# Mutating a minibinder against a Methylobacterium KTSC domain-containing protein

A tyrosine projects from a strand of the target, a KTSC domain-containing protein from Methylobacterium, and meets the first two helices of a 64-residue minibinder. The structures and outcomes described here all come from computational prediction, not measurement, and real binding may differ.

Target sequence: MPKTVTVTLSTPIEGHGAPITQLVFRPPVWRDILPVGEPFTVHRSADGVYFYADNAEAFSHYLETCLVEPAEYSLVESQVGPADTIKAKEVIRDFFIPAAPEGGGSTTSQTSSSSSAAGSPPV

Starting binder: HEPATPAEQRLFFIVYRVVMRVFRERGILSEELPQRVIGKTAREVEEKGLSDEEIADFTRRLLQ

Structure prediction before any mutation:
């Protein structure tokens, strides 16, 4: 069962009946990812400072295609303000951040020791 | 600027997760502040090899 993430809205928005108080996102799957790729890239400045650059078109795509609740994206797109937009973008970005290795030692074998592309774009 | 290498990306992801944990603990919502904090913290981690708790402590000091 795919893990969804819930964003509690700081400012509830109007639904067709009761107010909408939260957004629910699912992780993207292959069909969602192939058209636009990663929503951000990691860079290093000449001074050695790390930063990430968001791709606004990709974020717009993922915010729409990964939204589970409410079912109607137009309600979200027309009413959600800046603070809750930051929250939602963090959820989308987190889907593309590899999780830390889990404790429990359930690894059976390592597939490769030095595959250089393994930690790059999400699949 | 230059795209990060795979090793640099792995470092970035570690720092990002810890820094954003601190931001969530403090309820700070900002587009730009995490960028600055992650950038400074990742450079510190690269130079000194900080643990997750040291990254968190460094982040908290930058947020004072």
């Amino acid at each position: 069962m795919p893990k969804t993430v819930t964003v509690t809205l700081s400012t509830p928005i109007e639904g067709h009946g009761a107010p909408i108080t939260q957004l629910v996102f699912r992780p993207p799957v292959w069909r969602d990812i192939l058209p636009v790729g990663e929503p951000f890239t990691v860079h290093r400045s000449a001074d050695g400072v790390y930063f990430y650059a968001d791709n606004a078109e990709a974020f717009s795509h993922y915010l729409e295609t990964c939204l589970v609740e409410p079912a109607e994206y137009s309600l979200v797109e027309s009413q959600v303000g800046p603070a809750d937009t930051i929250k939602a973008k963090e959820v989308i970005r987190d889907f593309f951040i590899p999780a830390a290795p889990e404790g429990g030692g359930s690894t059976t074998s390592q597939t490769s020791s030095s595959s250089s592309a393994a930690g790059s774009p999400p699949v | 600027h230059e795209p990060a290498t795979p090793a640099e990306q792995r470092l970035f992801f570690i720092v990002y997760r810890v820094v954003m944990r601190v931001f969530r603990e403090r309820g700070i919502l900002s587009e730009e502040l995490p960028q600055r904090v992650i950038g400074k913290t990742a450079r510190e981690v690269e130079e000194k090899g900080l643990s997750d708790e040291e990254i968190a402590d460094f982040t908290r000091r930058l947020l004072q």

That tyrosine is target Tyr50. Around it, the target's strands present Phe40, Val42, Arg44, Phe51 and Tyr52, while a helix supplies the charged Lys89, Glu90, Arg93 and Asp94 and leads into a loop at Ile97 and Pro98. Each trial is compared with the reference, the best design so far, which at first is the starting binder.

## Trial 1: M20R and T59V

In the M20R and T59V variant, predicted recognition of the target is far poorer. Binder Met20, in helix 1, rests against target Glu90; arginine keeps that contact and adds a salt bridge, while binder Tyr16 gains a hydrogen bond to target Asp94. Binder position 59, in helix 3, has no lasting target contact in either form. The contacts do not explain the decline, and neither mutation can be singled out. Both are dropped.

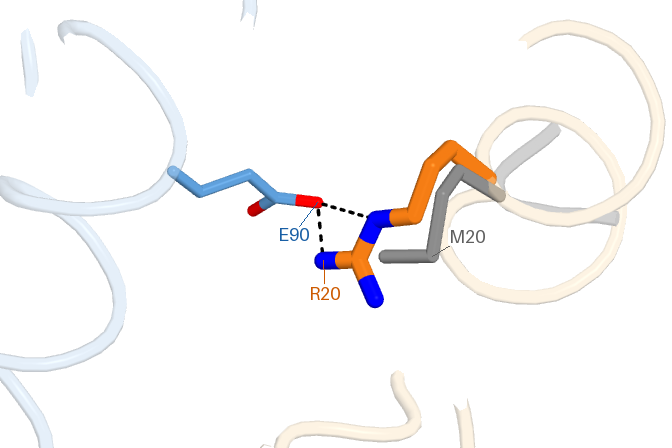
M20R beside target Glu90, with the old side chain gray, the new one orange and target residues blue. In every panel, a dashed line is a polar contact in that particular model; the text follows the consensus of the predictions, so the two can differ.

## Trial 2: F13T

The computed verdict on F13T is essentially unchanged binding. Binder Phe13, in helix 1, lies against target Phe40, Ile97 and Pro98, of which the smaller threonine reaches only Pro98. The neighboring binder Phe12 picks up contact with target Phe40, which may compensate. The reference keeps Phe13.

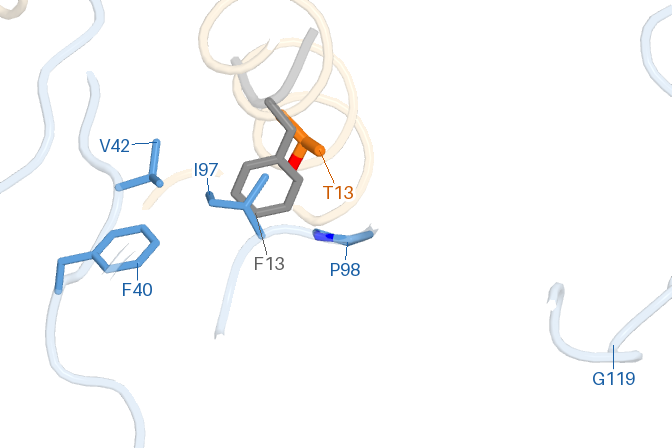
F13T with target Phe40, Val42, Ile97 and Pro98.

## Trial 3: E8L and A42K

It would seem that E8L with A42K leaves predicted affinity far lower. Binder Glu8, in helix 1, forms a salt bridge with target Arg44, and both it and Ala42 of binder helix 2 lie against target Tyr50. The variant cannot be placed reliably on the target, so its contacts are unknown. Leucine cannot make the salt bridge, and lysine may crowd the tyrosine; either could be responsible. Neither is kept.

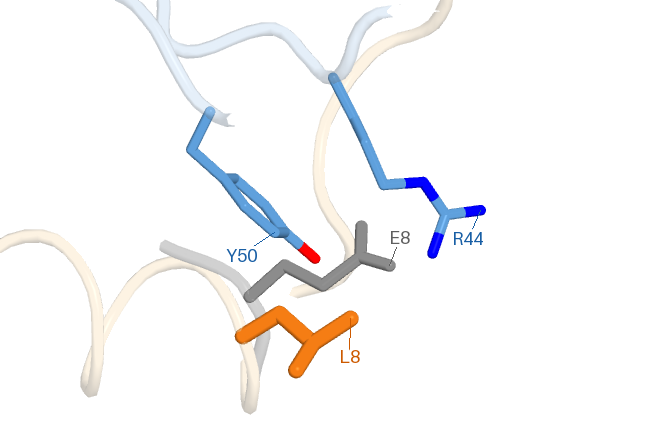
E8L with target Arg44 and Tyr50.

## Trial 4: Y16L and R43Q

Y16L with R43Q registers as a predicted regression from the reference. Binder Tyr16, in helix 1, touches target Tyr52, Arg93 and Ile97 and hydrogen bonds to Arg93; leucine retains only Ile97. In binder helix 2, Arg43 hydrogen bonds to the backbone of target Asp47, whereas glutamine merely grazes that region. Both replacements are shorter, and lost reach at either site could account for the result. The reference stands.

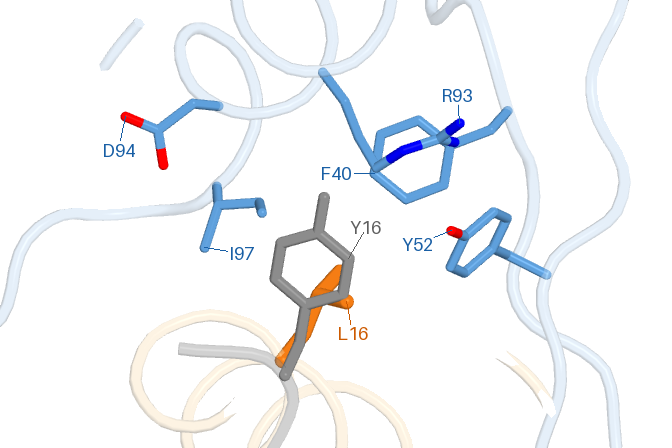
Y16L with target Phe40, Tyr52, Arg93, Asp94 and Ile97.

## Trial 5: I38V

The binder bearing I38V is expected to engage the target less tightly than the reference does. Binder Ile38, in helix 2, only brushes target Tyr52, and valine, one carbon smaller, makes no stable contact. So marginal a contact hardly explains the result, although isoleucine may also support the binder's own packing. Ile38 stays.

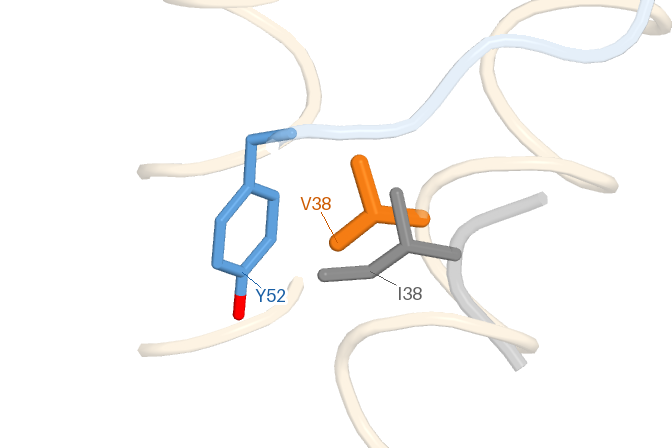
I38V beside target Tyr52.

## Trial 6: R17K

In the R17K variant, modelled recognition of the target is about intact. Binder Arg17, in helix 1, contacts target Ile97 and Ala100 and hydrogen bonds to the backbone of Pro98. Lysine gives up only the Ala100 contact. A long aliphatic stem ending in a hydrogen bond donor, which both residues offer, appears sufficient here. With no clear gain, Arg17 remains.

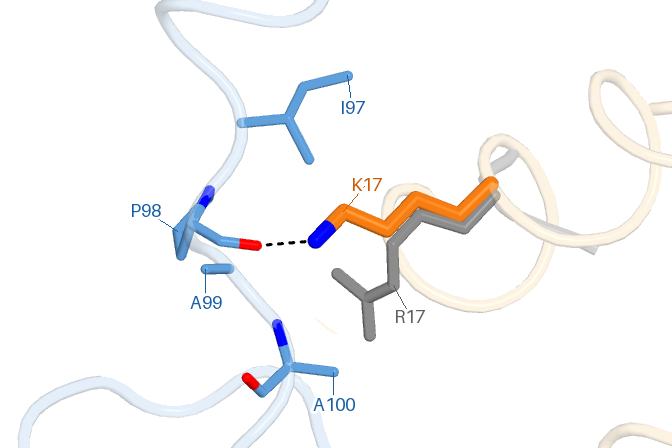
R17K with target Ile97, Pro98, Ala99 and Ala100.

## Trial 7: Q35N

The verdict on Q35N is improved predicted binding. In binder helix 2, either amide lies against target Phe51 and Tyr52 and hydrogen bonds to the Tyr52 backbone. The differences arise elsewhere: binder Glu8 gains a hydrogen bond to target Tyr50, and binder Phe12 and Phe13 reach target Phe51 and Val42, respectively. Meanwhile, binder Leu11 leaves target Tyr50, and binder Glu46 loses its salt bridge to target Arg44.

Making the same backbone bond with a shorter side chain may seat the binder more closely against the strands. Q35N enters the reference.

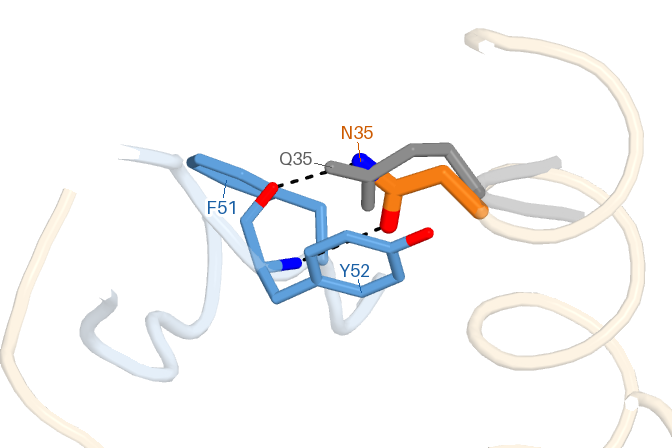
Q35N with target Phe51 and Tyr52.

## Trial 8: P6I

P6I appears to leave computed affinity lower. Binder Pro6, early in helix 1, has no persistent target contact, and isoleucine only skims Gln110 in the target's tail. Binder Leu11 and Glu46 recover their earlier contacts, but binder Glu8 loses its hydrogen bond to target Tyr50, and binder Arg43 its packing against target Gly48 and Val49. Proline's rigidity may help set the start of the helix, and it is retained.

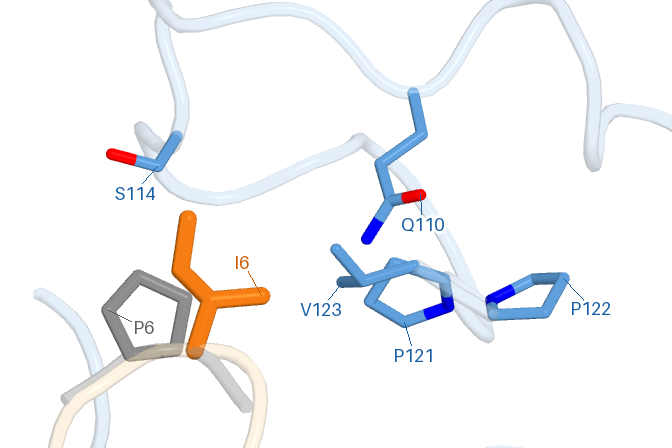
P6I with target Gln110, Ser114, Pro121, Pro122 and Val123.

## Trial 9: F13M

F13M marks a predicted step back from the reference. Binder Phe13 now touches target Phe40, Val42, Ile97 and Pro98, and methionine keeps all but Val42. A flexible chain may suit this nonpolar patch less well than a ring. Yet threonine gives up more contact at no evident cost in the starting binder, so coverage alone is not the explanation. Phe13 stays.

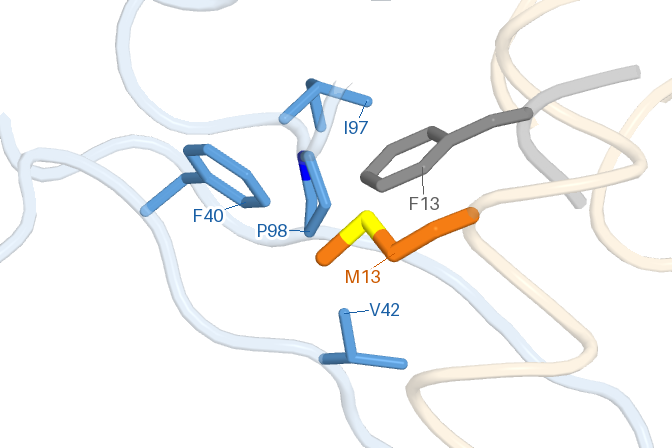
F13M with target Phe40, Val42, Ile97 and Pro98.

## Trial 10: F12L and G39A

The binder bearing F12L and G39A is predicted to engage the target far less tightly than the reference does. Binder Phe12, in helix 1, spans target Val42, Tyr50, Phe51 and Tyr52, while binder Gly39, in helix 2, just reaches Tyr50. No dependable arrangement of the variant complex emerges. Leucine may cover the strands poorly, or the added methyl of alanine may obstruct the tyrosine. The trial cannot distinguish these, and both mutations are discarded.

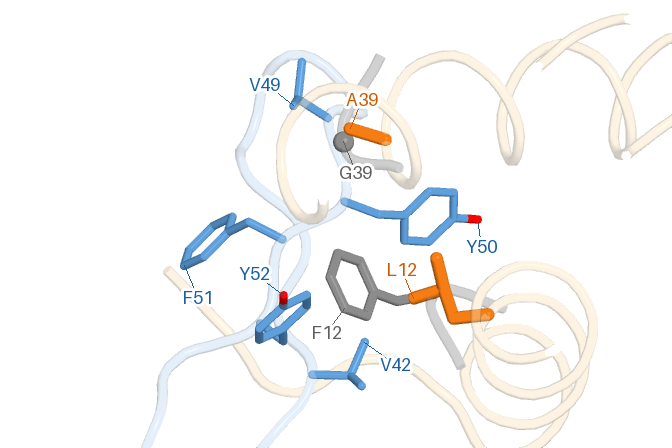
F12L and G39A with target Val42, Val49, Tyr50, Phe51 and Tyr52.

## Trial 11: A4Q and I38M

In the A4Q and I38M variant, computed recognition is much poorer. The binder's N-terminal loop pairs with a target strand through backbone hydrogen bonds, from binder Ala4 to target Val42 and from binder Glu2 to target Arg44. Both vanish, although Gln4 still touches Val42. Binder Glu8 also loses its bond to target Tyr50, and binder Phe12 its contact with target Phe51.

Binder Met38 makes only glancing contact with target Tyr50 and Tyr52. The bulkier glutamine plausibly pries the loop away, but its effect is not isolated. Neither mutation is carried forward.

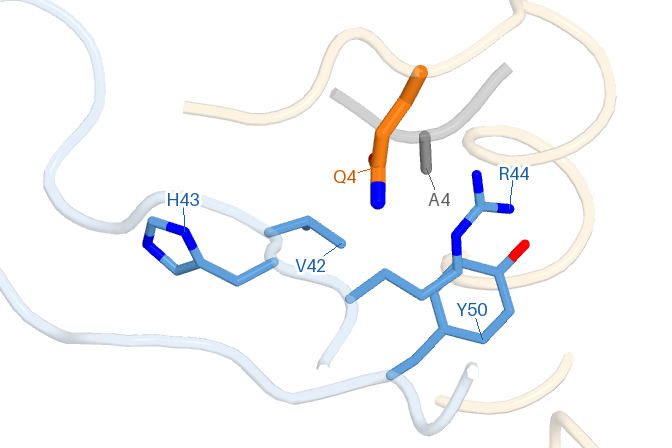
A4Q, with the old binder laid onto the new pose, beside target Val42, His43, Arg44 and Tyr50.

## Trial 12: H1L

The modelled verdict on H1L is reduced binding. At the tip of the binder's N-terminal loop, His1 lies against target His43 and Phe51 and hydrogen bonds to His43. Leucine preserves the packing but has no polar side-chain group, which suggests that nonpolar contact alone does not replace the imidazole. His1 is kept.

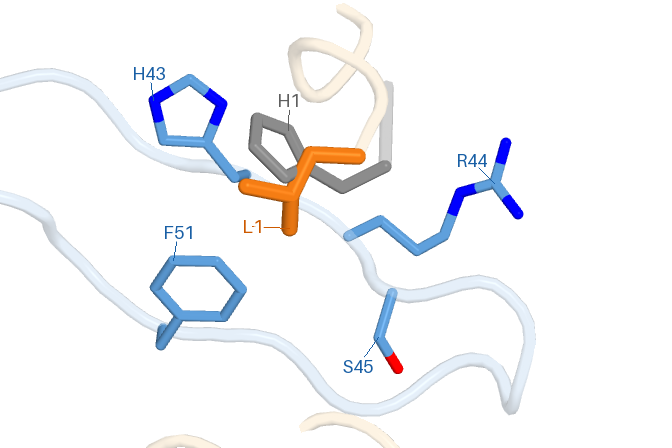
H1L with target His43, Arg44, Ser45 and Phe51.

## Trial 13: E31D

It would seem that E31D lowers the expected affinity. Binder Glu31, in helix 2, forms a salt bridge with target Lys89, touches Ile86 and sits near the like charge of Asp54. Aspartate does the same, but binder Leu29 loses contact with target Ile86. The shorter acid may have to shift the adjoining binder loop to maintain its salt bridge. Glu31 remains.

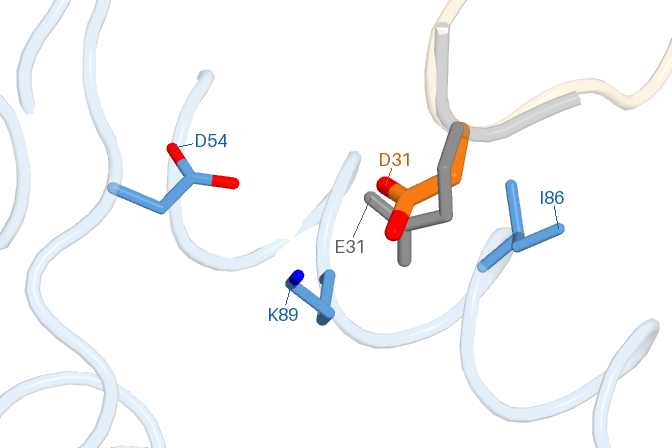
E31D with target Asp54, Ile86 and Lys89.

## Trial 14: P3L

P3L registers as a predicted improvement on the reference. Binder Pro3, in the N-terminal loop, scarcely meets target Val42 and His43, whereas leucine settles against target Thr41. This position lies between the two binder residues that pair with the target backbone, so leucine may both add nonpolar contact and suit an extended chain. P3L joins Q35N in the reference.

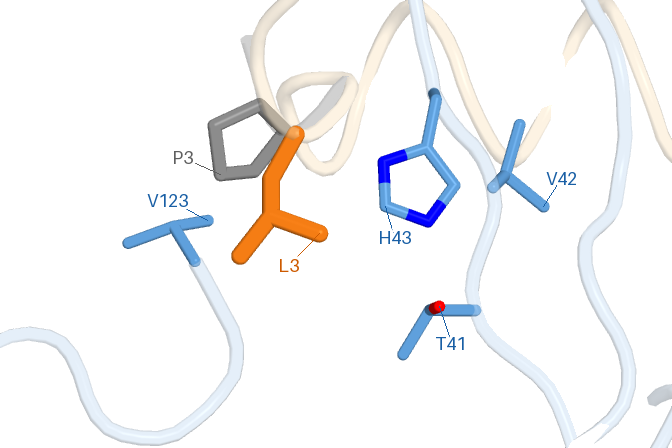
P3L with target Thr41, Val42 and His43.

## Trial 15: F13H and S30A

The binder bearing F13H and S30A is expected to hold the target far less tightly than the reference does. Binder His13 keeps target Ile97 and Pro98 but leaves Phe40 and Val42, instead touching and hydrogen bonding to Tyr52. In the binder loop before helix 2, Ala30 loses serine's faint contact with target Ile86.

Contacts along the target helix also shift. Binder Tyr16 switches its hydrogen bond from target Arg93 to Glu90, binder Arg17 gains bonds to target Asp94, and binder Met20 and Leu29 leave target Glu90 and Ala83, respectively. A polar ring seeking a partner may displace helix 1, though S30A could contribute. Both are dropped.

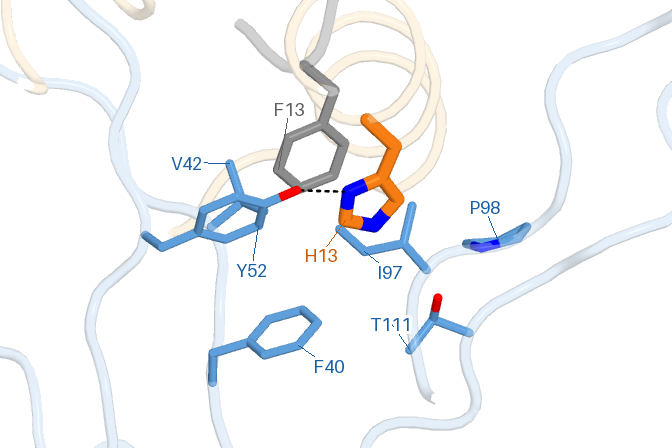
F13H with target Phe40, Val42, Tyr52, Ile97 and Pro98.

## Trial 16: Y16F

In the Y16F variant, predicted recognition is poorer. The binder's ring still meets target Tyr52, Arg93 and Ile97, but the hydrogen bond to Arg93 goes with the hydroxyl. Farther away, binder His1 and Glu8 lose hydrogen bonds and binder Ala4 leaves target Tyr50, while binder Leu11 and Glu46 regain their starting contacts. The hydroxyl seems to help position the binder, and Tyr16 stays.

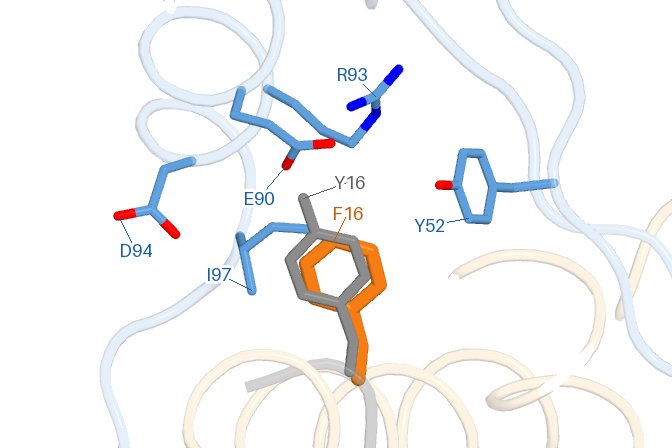
Y16F with target Tyr52, Glu90, Arg93, Asp94 and Ile97.

## Trial 17: E2S and E46K

The verdict on E2S with E46K is reduced computed binding. Binder Ser2 keeps the backbone pairing with target Arg44 and adds another hydrogen bond to it. In binder helix 2, Lys46 touches and hydrogen bonds to target Tyr50 as glutamate does, but brings a positive charge near Arg44. Binder Leu3 leaves target Thr41, and binder Tyr16 trades its bond to target Arg93 for one to Asp94. Repulsion is a possible cause, though not isolated here. The reference is unchanged.

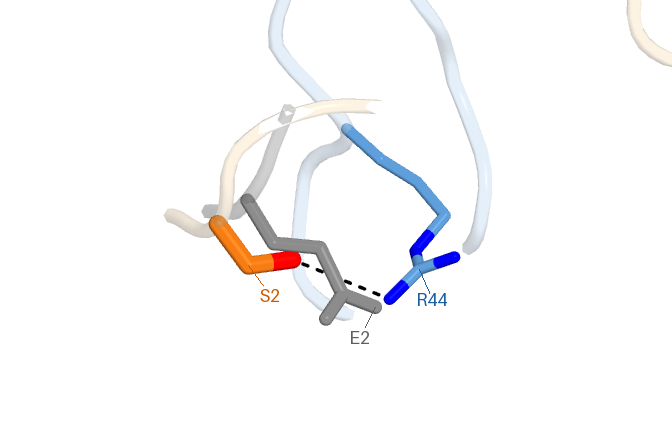
E2S beside target Arg44.

## Trial 18: E2R and P34A

E2R with P34A appears to leave predicted affinity higher. Binder Arg2 preserves the backbone bond to target Arg44 and lies against that residue despite their like charges, as arginines can. In binder helix 2, Ala34 gives up proline's slight contact with target Tyr52. Binder Glu31 and Glu46 gain salt bridges to target Arg93 and Arg44, respectively.

Removing a proline may relax the helix that carries both glutamates, or the arginine packing may help; the credit cannot be divided. Both mutations enter the reference.

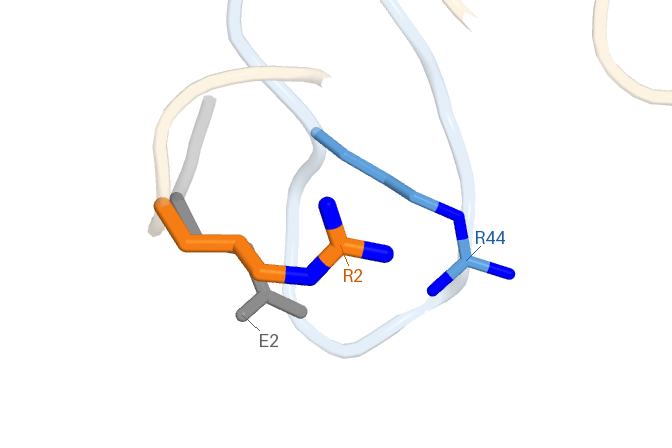
E2R beside target Arg44.

## Trial 19: F12I

F12I amounts to a large predicted regression from the reference. At binder position 12, isoleucine retains target Val42 and Tyr50 but no longer reaches Phe51 or Tyr52, and binder Arg43 loses contact with target Val49. This single mutation suggests that the strands call for a broad aromatic ring, consistent with the earlier variant containing F12L. Phe12 is retained.

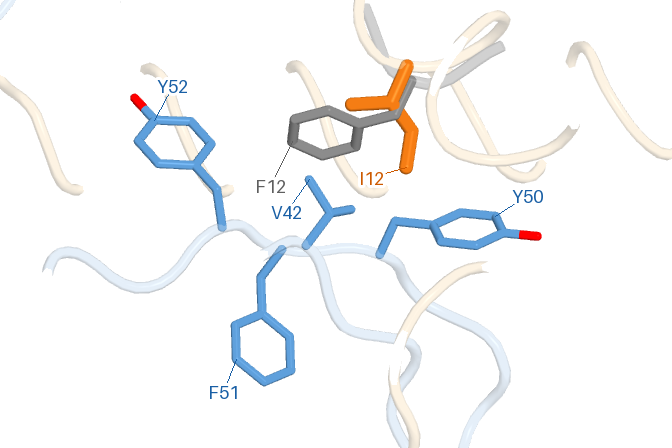
F12I with target Val42, Tyr50, Phe51 and Tyr52.

## The design with E2R, P3L, P34A and Q35N

The best design overall is the reference from trial 18. It is predicted to bind far better than the starting binder, and its interface is modelled with confidence.

Final binder: HRLATPAEQRLFFIVYRVVMRVFRERGILSEELANRVIGKTAREVEEKGLSDEEIADFTRRLLQ

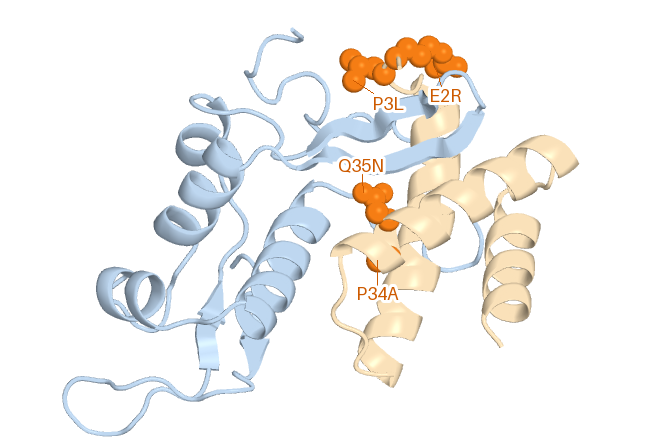
The final complex, with the target pale blue, the binder pale orange and the side chains that differ from the start as orange spheres.

## What this target wants from a binder

The predictions favor an aromatic center on binder helix 1: Phe12 across target Val42, Tyr50, Phe51 and Tyr52, and Tyr16 with its hydroxyl bonded to target Arg93. Binder position 13 accepts phenylalanine or, in the starting design, threonine, while position 17 takes arginine or lysine.

Along the target strands, they favor backbone pairing through binder positions 2 and 4, with histidine at 1, leucine at 3 and the short amide of Asn35 bonded to the backbone of target Tyr52. Binder Arg2 and Ala34 are supported only as a pair. Complementary charges surround this center, with binder Glu8 and Glu46 facing target Arg44, binder Glu31 facing target Lys89 and Arg93, and binder Arg24 facing target Glu90 and Asp94.

The predictions disfavor a branched aliphatic residue at binder position 12, methionine at 13, isoleucine in place of Pro6, and shortening of Glu31 or Ile38. Less certainly, since the evidence comes from paired mutations, they also argue against histidine at 13, arginine at 20, added bulk at 4, 39 or 42, and loss of the binder's acids beside target Arg44 and Tyr50.